Interface mutations in a minibinder against eIF-1

The starting design was an 87-residue helical minibinder, modelled against two helices and a loop of eukaryotic translation initiation factor eIF-1.

Target sequence: MSIENLKSFDPFADTGDDETATSNYIHIRIQQRNGRKTLTTVQGVPEEYDLKRILKVLKKDFACNGNIVKDPEMGEIIQLQGDQRAKVCEFMISQLGLQKKNIKIHGF

Starting binder sequence: QSRIMKKIVRYFLMKPIGKLSDRYNGLQEQFRVLLREPGLDPESRRLANEFLRLARGIDPANDDGQPDLYARLDRIAIDIYILSLQQ

Folding the sequences together gives this model.
């Protein structure tokens, strides 16, 4: 299986089933809210998880503020104050047992 | 952090398949297992016992009518989890 800069494992899959596997990624992103403050967003957490409870744990674990917002295209998104990308990724792997290959960290 | 704590966290963070009480029944069993671990710190032992004591008040026939009890159980479970990260 080939690696592409379009996040495809196989060039031939750009017309096929690889889209389903790609759409199941968890995306961890950073945003700059007002020039000085950052916001970490977490998108694509599997539906079997209770996002309200995950947020409650993350706020205590990371000692930060946070919220859940609904996006018409992206679904429910966890928002955390500050740059929490590394901490969220570690939590997803170590505490939820999710695979690193299914997590995409954006913006460094 | 022990394997038992990771199971407790997953039980807490997963949506219940049926009744809300099923989540807390699963947590009760995991806290009973946790209390048997050698070397469990005194505060975690105290909190796990408090969880089990309060959980005896769960009424499965009144699943949605006990939000204050479930909130107290949630706070205890989270406190035990946070303690486990400090070890």
């Amino acid at each position: 299986m080939s690696i592409e800069n379009l996040k495809s494992f196989d060039p031939f899959a750009d017309t096929g089933d690889d889209e389903t596997a790609t759409s199941n990624y968890i995306h961890i992103r950073i945003q700059q809210r007002n020039g000085r403050k950052t916001l970490t967003t977490v998108q694509g957490v599997p539906e079997e998880y209770d996002l309200k409870r995950i947020l409650k744990v993350l706020k205590k674990d990371f000692a930060c503020n946070g919220n859940i917002v609904k996006d018409p295209e992206m679904g429910e998104i966890i928002q955390l104050q500050g740059d929490q990308r590394a901490k969220v990724c570690e939590f997803m792997i170590s505490q939820l047992g999710l695979q690193k290959k299914n997590i995409k960290i954006h913006g460094f | 952090q022990s394997r038992i704590m990771k199971k407790i966290v997953r039980y807490f963070l997963m949506k219940p398949i049926g009744k809300l009480s099923d989540r807390y029944n699963g947590l009760q069993e995991q806290f009973r297992v946790l209390l048997r671990e050698p070397g469990l710190d005194p505060e975690s032992r105290r909190l796990a016992n408090e969880f089990l004591r309060l959980a005896r008040g769960i009424d499965p026939a009144n699943d949605d009518g006990q939000p204050d009890l479930y909130a107290r159980l949630d706070r205890i479970a989270i406190d035990i989890y946070i303690l486990s990260l400090q070890q």

Binder Leu13, on helix 1, lay against target Arg53, Ile54, Phe91 and Leu96, while binder Met14 and Lys15 followed the target loop from Glu47 to Asp50. From binder helix 4, Ile78, Tyr81, Ile82 and Leu85 covered target Lys56, Val57, Lys60 and Asp61. Binder Arg23 and Asp74 formed salt bridges with target Asp50 and Arg53, respectively. All structures and effects on binding were computed, and none was tested experimentally.

In round 1, Q1T left predicted binding unchanged. Threonine gave up the hydrogen bond from Gln1 to target Gln95, suggesting that this terminal contact mattered little. The starting design remained the parent.

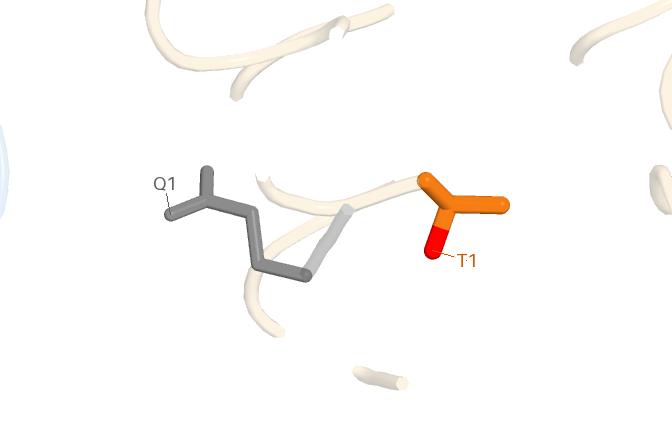
Q1T, with the old binder laid onto the new pose, the old side chain gray and the new orange; target residues, blue in close-ups, are too distant to appear here. The close-ups each come from a single predicted structure, whose polar contacts are dashed; the text counts only contacts that most of the models share.

Round 2 introduced R23M, which came out level with the parent and was not kept. Methionine still rested against target Arg53 but lost the salt bridge to Asp50. Removing a positive charge beside Arg53 may have offset that loss.

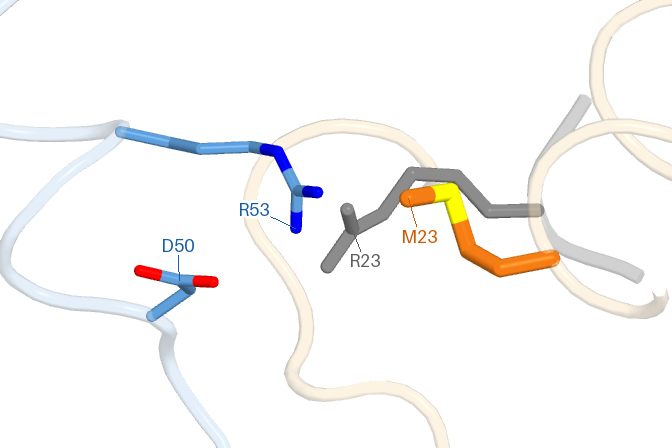
R23M beside target Asp50 and Arg53.

Round 3 combined K6R and I78F, and predicted binding improved. Lys6 had only grazed the target, whereas Arg6 hydrogen-bonded to its backbone at Ser94. Phe78 retained isoleucine's contacts with target Lys56 and Lys60 and added Val57, a plausible fit for a ring among valine and the hydrocarbon stems of lysines. Neither mutation could be credited alone, and both passed into the new parent.

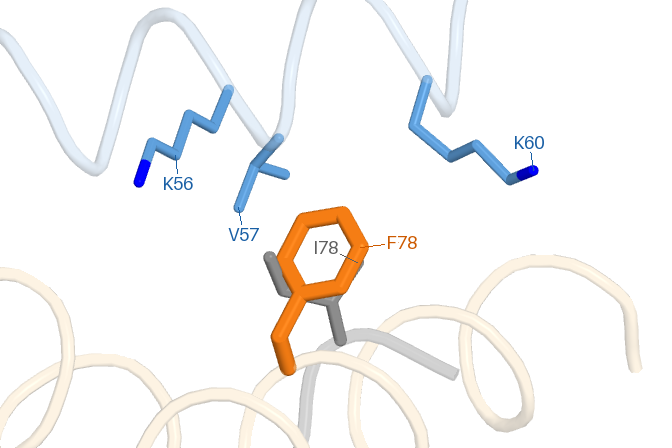
I78F with target Lys56, Val57 and Lys60.

With L13W and I82M in round 4, the modelled interaction became much weaker. Leu13 touched target Arg53 and Ile54 in this parent, and tryptophan also reached Tyr49, Val57, Phe91 and Leu96. Met82, however, lost isoleucine's packing against target Val57 and Lys60, and binder hydrogen bonds to Ser94 and Gln95 disappeared. Either the bulky indole or the lost packing could have been responsible.

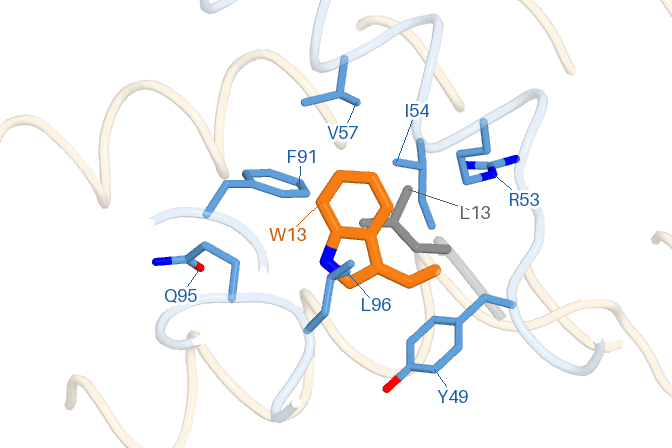
L13W among target Tyr49, Arg53, Ile54, Val57, Phe91, Gln95 and Leu96.

Round 5 paired L13F with Y24E and was far inferior by the score. Phe13 added contacts with target Val57, Phe91 and Leu96, and Glu24 formed a salt bridge with target Arg53, which tyrosine had scarcely reached. Only the bond from binder Arg6 to target Ser94 was lost, so the contacts did not explain the size of the decline.

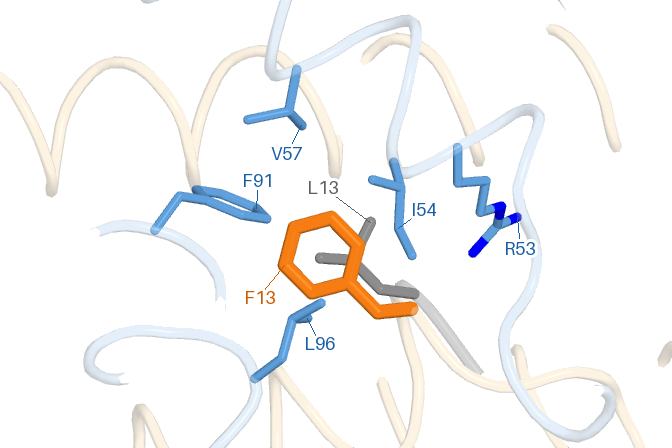
L13F with target Arg53, Ile54, Val57, Phe91 and Leu96.

M5F and Q86H, in round 6, made no appreciable difference to the prediction and were not retained. Binder position 5 stayed off the interface. His86 hydrogen-bonded to target Asp61, where glutamine had made no lasting contact, while binder Arg6 lost its bond to target Ser94.

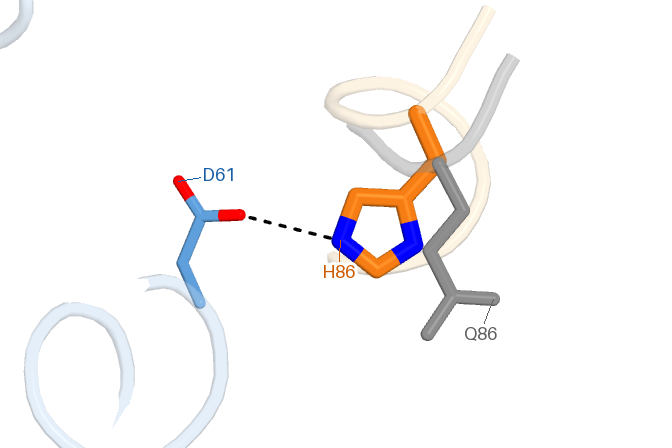
Q86H beside target Asp61.

In round 7, R23E sharply reduced predicted binding. Glutamate lost both the salt bridge to target Asp50 and the packing against Arg53. Because methionine had earlier dispensed with that bridge harmlessly, repulsion from Asp50, perhaps with the lost packing, was the likelier cause.

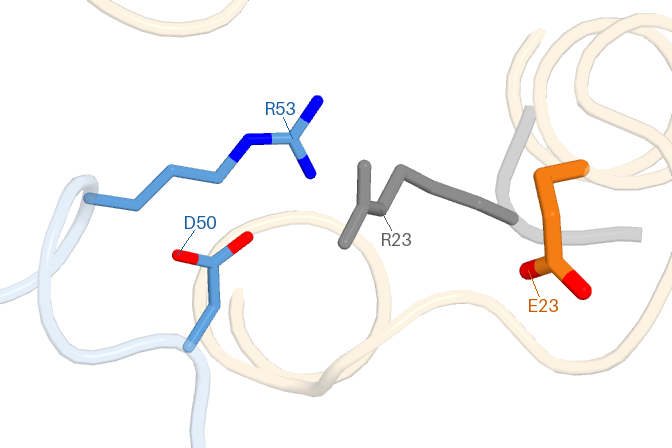
R23E with target Asp50 and Arg53.

The round 8 variant, R10E with Y81R, came out behind in the prediction. Binder position 10 remained at the fringe, near target Leu96. Arg81 kept a hydrogen bond to target Gln95 and gained a salt bridge with Asp61, but surrendered tyrosine's packing against Val57 and Phe91. The charge pair may have been a poor exchange for nonpolar contact, although the mutations were not separated.

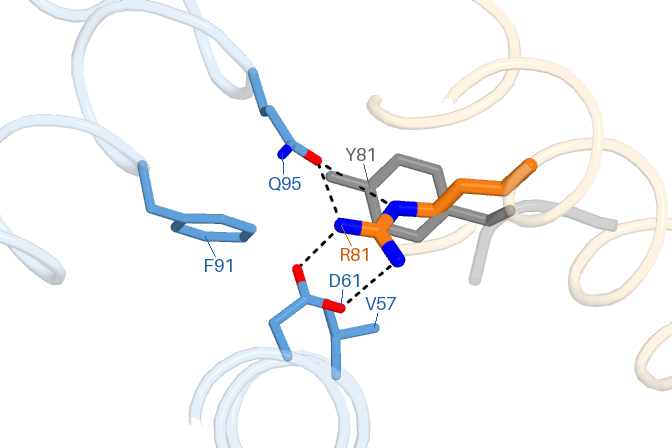
Y81R with target Val57, Asp61, Phe91 and Gln95.

Round 9 introduced Y81V, and the modelled interaction grew stronger. Valine kept the contact with target Val57 while giving up those with Phe91 and Gln95. Elsewhere, binder Gln1 and Val9 engaged target Gln95 and binder Arg10 hydrogen-bonded to target Tyr49, although the Arg6 bond was lost. Binder Leu13 now also reached target Val57, Phe91 and Leu96. The smaller side chain may have let its neighbors settle closer, and this variant became the parent.

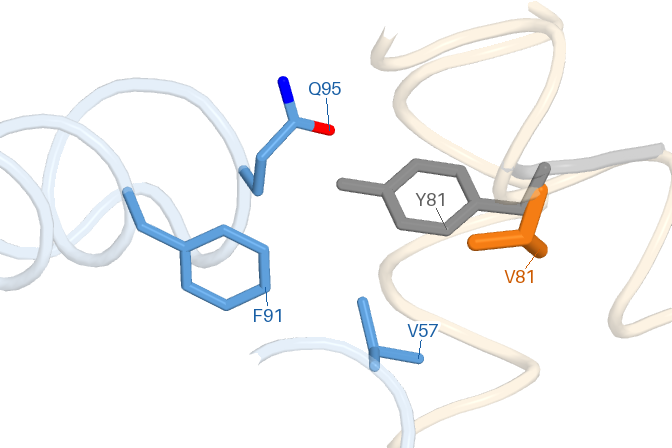
Y81V with target Val57, Phe91 and Gln95.

F12I and F78Y were together computed to be neutral in round 10, leaving the parent in place. Phe12 had packed against target Arg53 and hydrogen-bonded to it through the backbone, but isoleucine only brushed it. Tyr78 held target Lys56 and Val57 without Lys60, and binder Arg23 lost its contacts. New contacts between binder Arg10 and target Leu96 may have compensated.

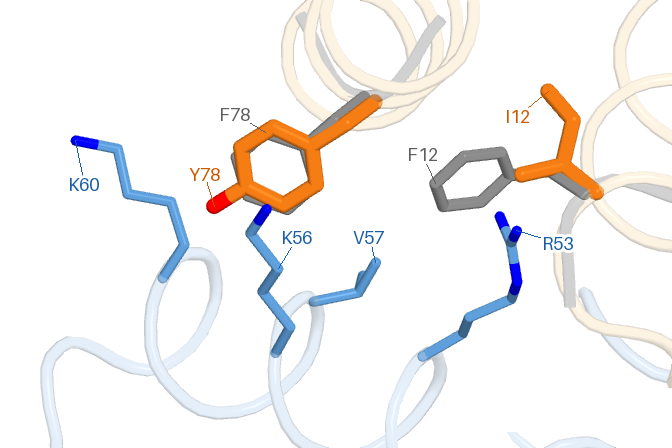
F78Y and F12I with target Arg53, Lys56, Val57 and Lys60.

Round 11 combined R10Y and L85Y, which were computed to be unfavorable. Tyr10 replaced the hydrogen bond to target Tyr49 with packing. Tyr85 kept leucine's contacts with target Asp61, Phe91 and Gln95, adding Val57 and a hydrogen bond to Gln95. Binder Leu13, Val81 and Ile82 all lost contact with target Val57, suggesting that the ring displaced them.

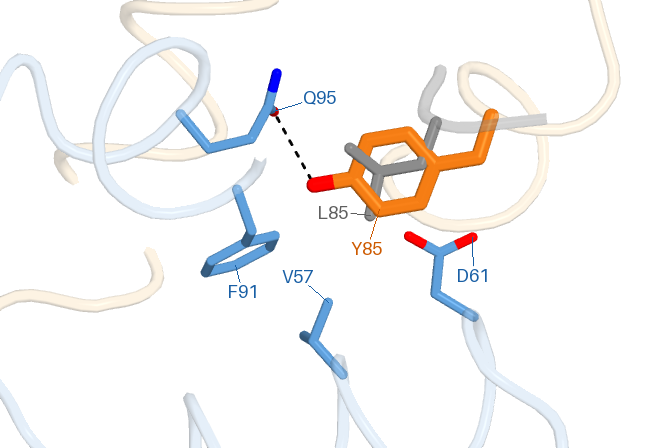
L85Y with target Val57, Asp61, Phe91 and Gln95.

Predicted binding was unchanged by V9M in round 12, and the mutation was not kept. Methionine preserved valine's contact with target Gln95 and extended to Val57. Binder Leu13 lost that same valine contact, so the longer chain seemed mainly to redistribute the packing.

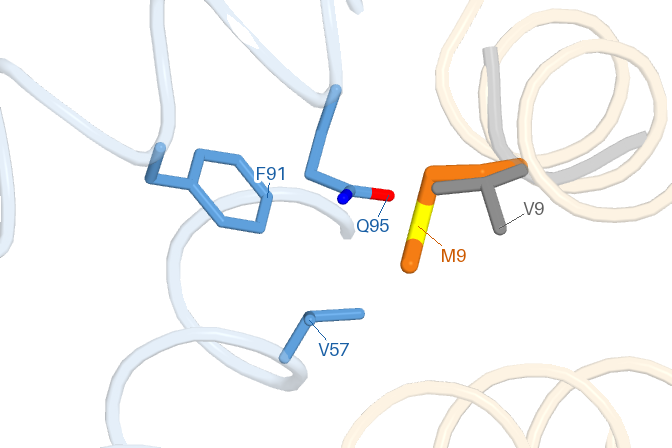
V9M with target Val57, Phe91 and Gln95.

In round 13, R23D with L85Y was inferior by the score. Asp23 lost arginine's contacts with target Asp50 and Arg53, as glutamate had. Tyr85 again reached target Val57 while binder Leu13 lost it. Both charge repulsion and crowding were plausible, and their shares could not be assigned.

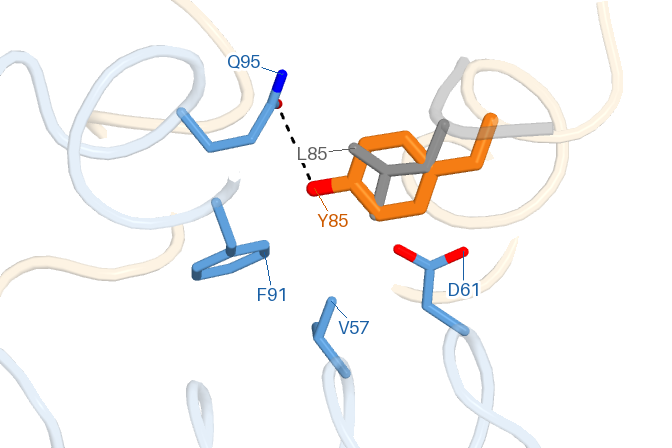
L85Y beside target Val57, Asp61, Phe91 and Gln95.

F78V reduced predicted binding in round 14. Valine still touched target Lys56 and Lys60 but no longer reached Val57, and binder Leu13 and Leu85 also lost nonpolar contacts. Together with the tolerance of tyrosine in round 10, this single mutation supported a preference for a large aromatic side chain here.

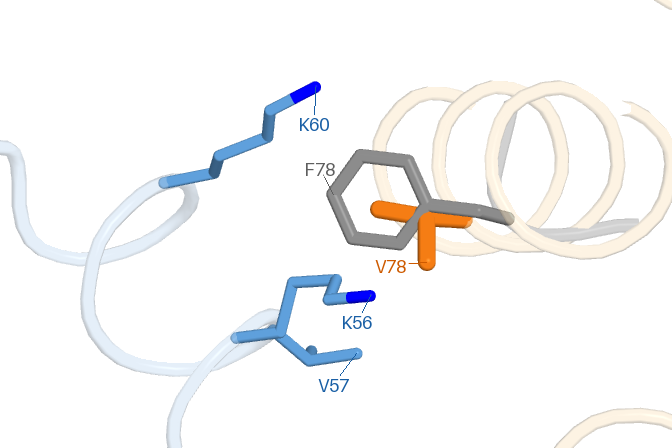
F78V with target Lys56, Val57 and Lys60.

Round 15 paired R10A with V81K and came out far behind in the prediction. Alanine removed the hydrogen bond to target Tyr49. Lys81 traded packing against target Val57 for a hydrogen bond to Gln95, and binder Leu13 lost target Val57 and Phe91. A charge at position 81 again appeared ill suited to this nonpolar patch, though in both cases position 10 had changed too.

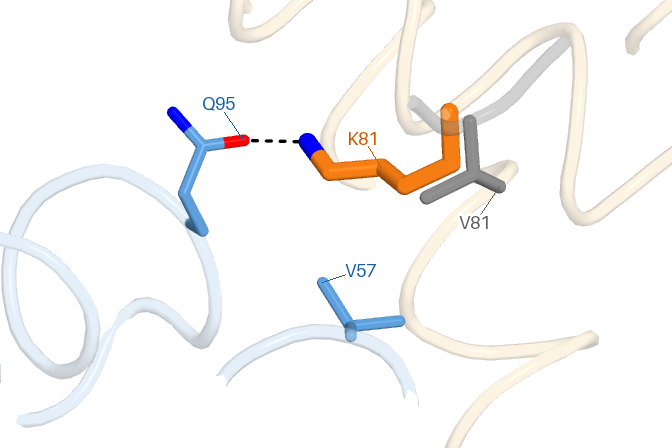
V81K with target Val57 and Gln95.

In round 16, L13F was level with the parent by the score and was not adopted. Phenylalanine reproduced leucine's backbone hydrogen bond to target Asp50 and its packing against Arg53, Ile54, Val57, Phe91 and Leu96. This pointed toward Y24E as the liability in round 5, although that earlier parent carried Tyr81 and may have had less room for another ring.

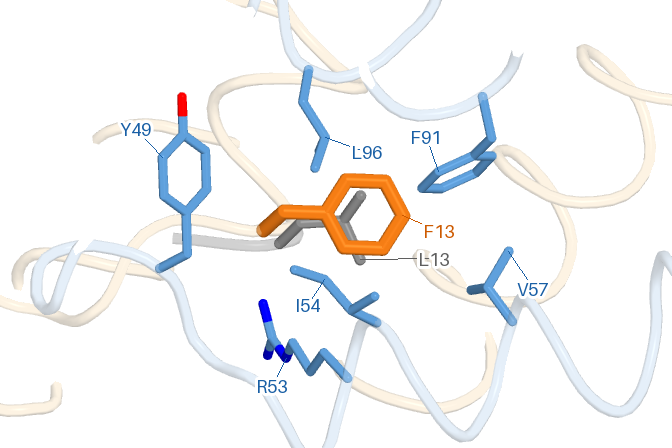
L13F among target Tyr49, Arg53, Ile54, Val57, Phe91 and Leu96.

The best design overall was the round 9 variant, carrying K6R, I78F and Y81V. It was far superior to the start by the score, and its interface was predicted with confidence.

Final binder sequence: QSRIMRKIVRYFLMKPIGKLSDRYNGLQEQFRVLLREPGLDPESRRLANEFLRLARGIDPANDDGQPDLYARLDRIAFDIVILSLQQ

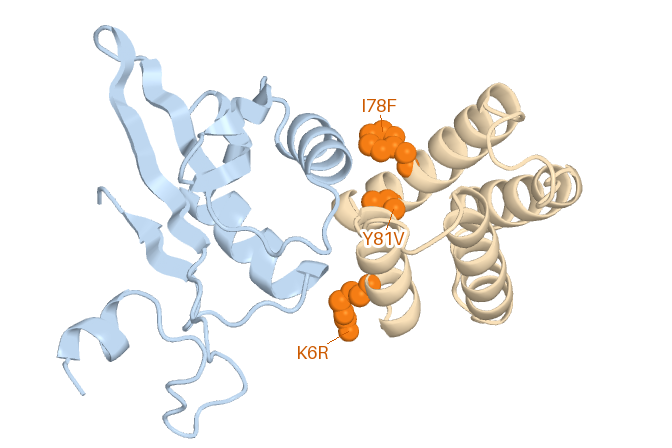
The final complex, with the target pale blue, the binder pale orange and the side chains changed by K6R, I78F and Y81V as orange spheres.

The predictions favored a binder that covered the target's nonpolar surface around Ile54, Val57, Phe91 and Leu96 with side chains of matched size. That meant leucine or, alongside Val81, phenylalanine at binder position 13, an aromatic ring at 78, a small nonpolar residue at 81, and aliphatic Ile82 and Leu85. Around this core, the best design retained backbone hydrogen bonds from binder positions 13 and 15 to the target loop, a hydrogen bond from Arg10 to target Tyr49, and a salt bridge from Asp74 to target Arg53. Binder position 23 accepted arginine or methionine.

The clearest things to avoid were an acidic residue at binder position 23, beside target Asp50, and a small one at 78. Paired mutations argued less firmly against a charge at 81, tryptophan at 13, glutamate at 24 and tyrosine at 85. Additional hydrogen bonds or salt bridges did not reliably improve predicted binding, particularly when packing around target Val57 was lost.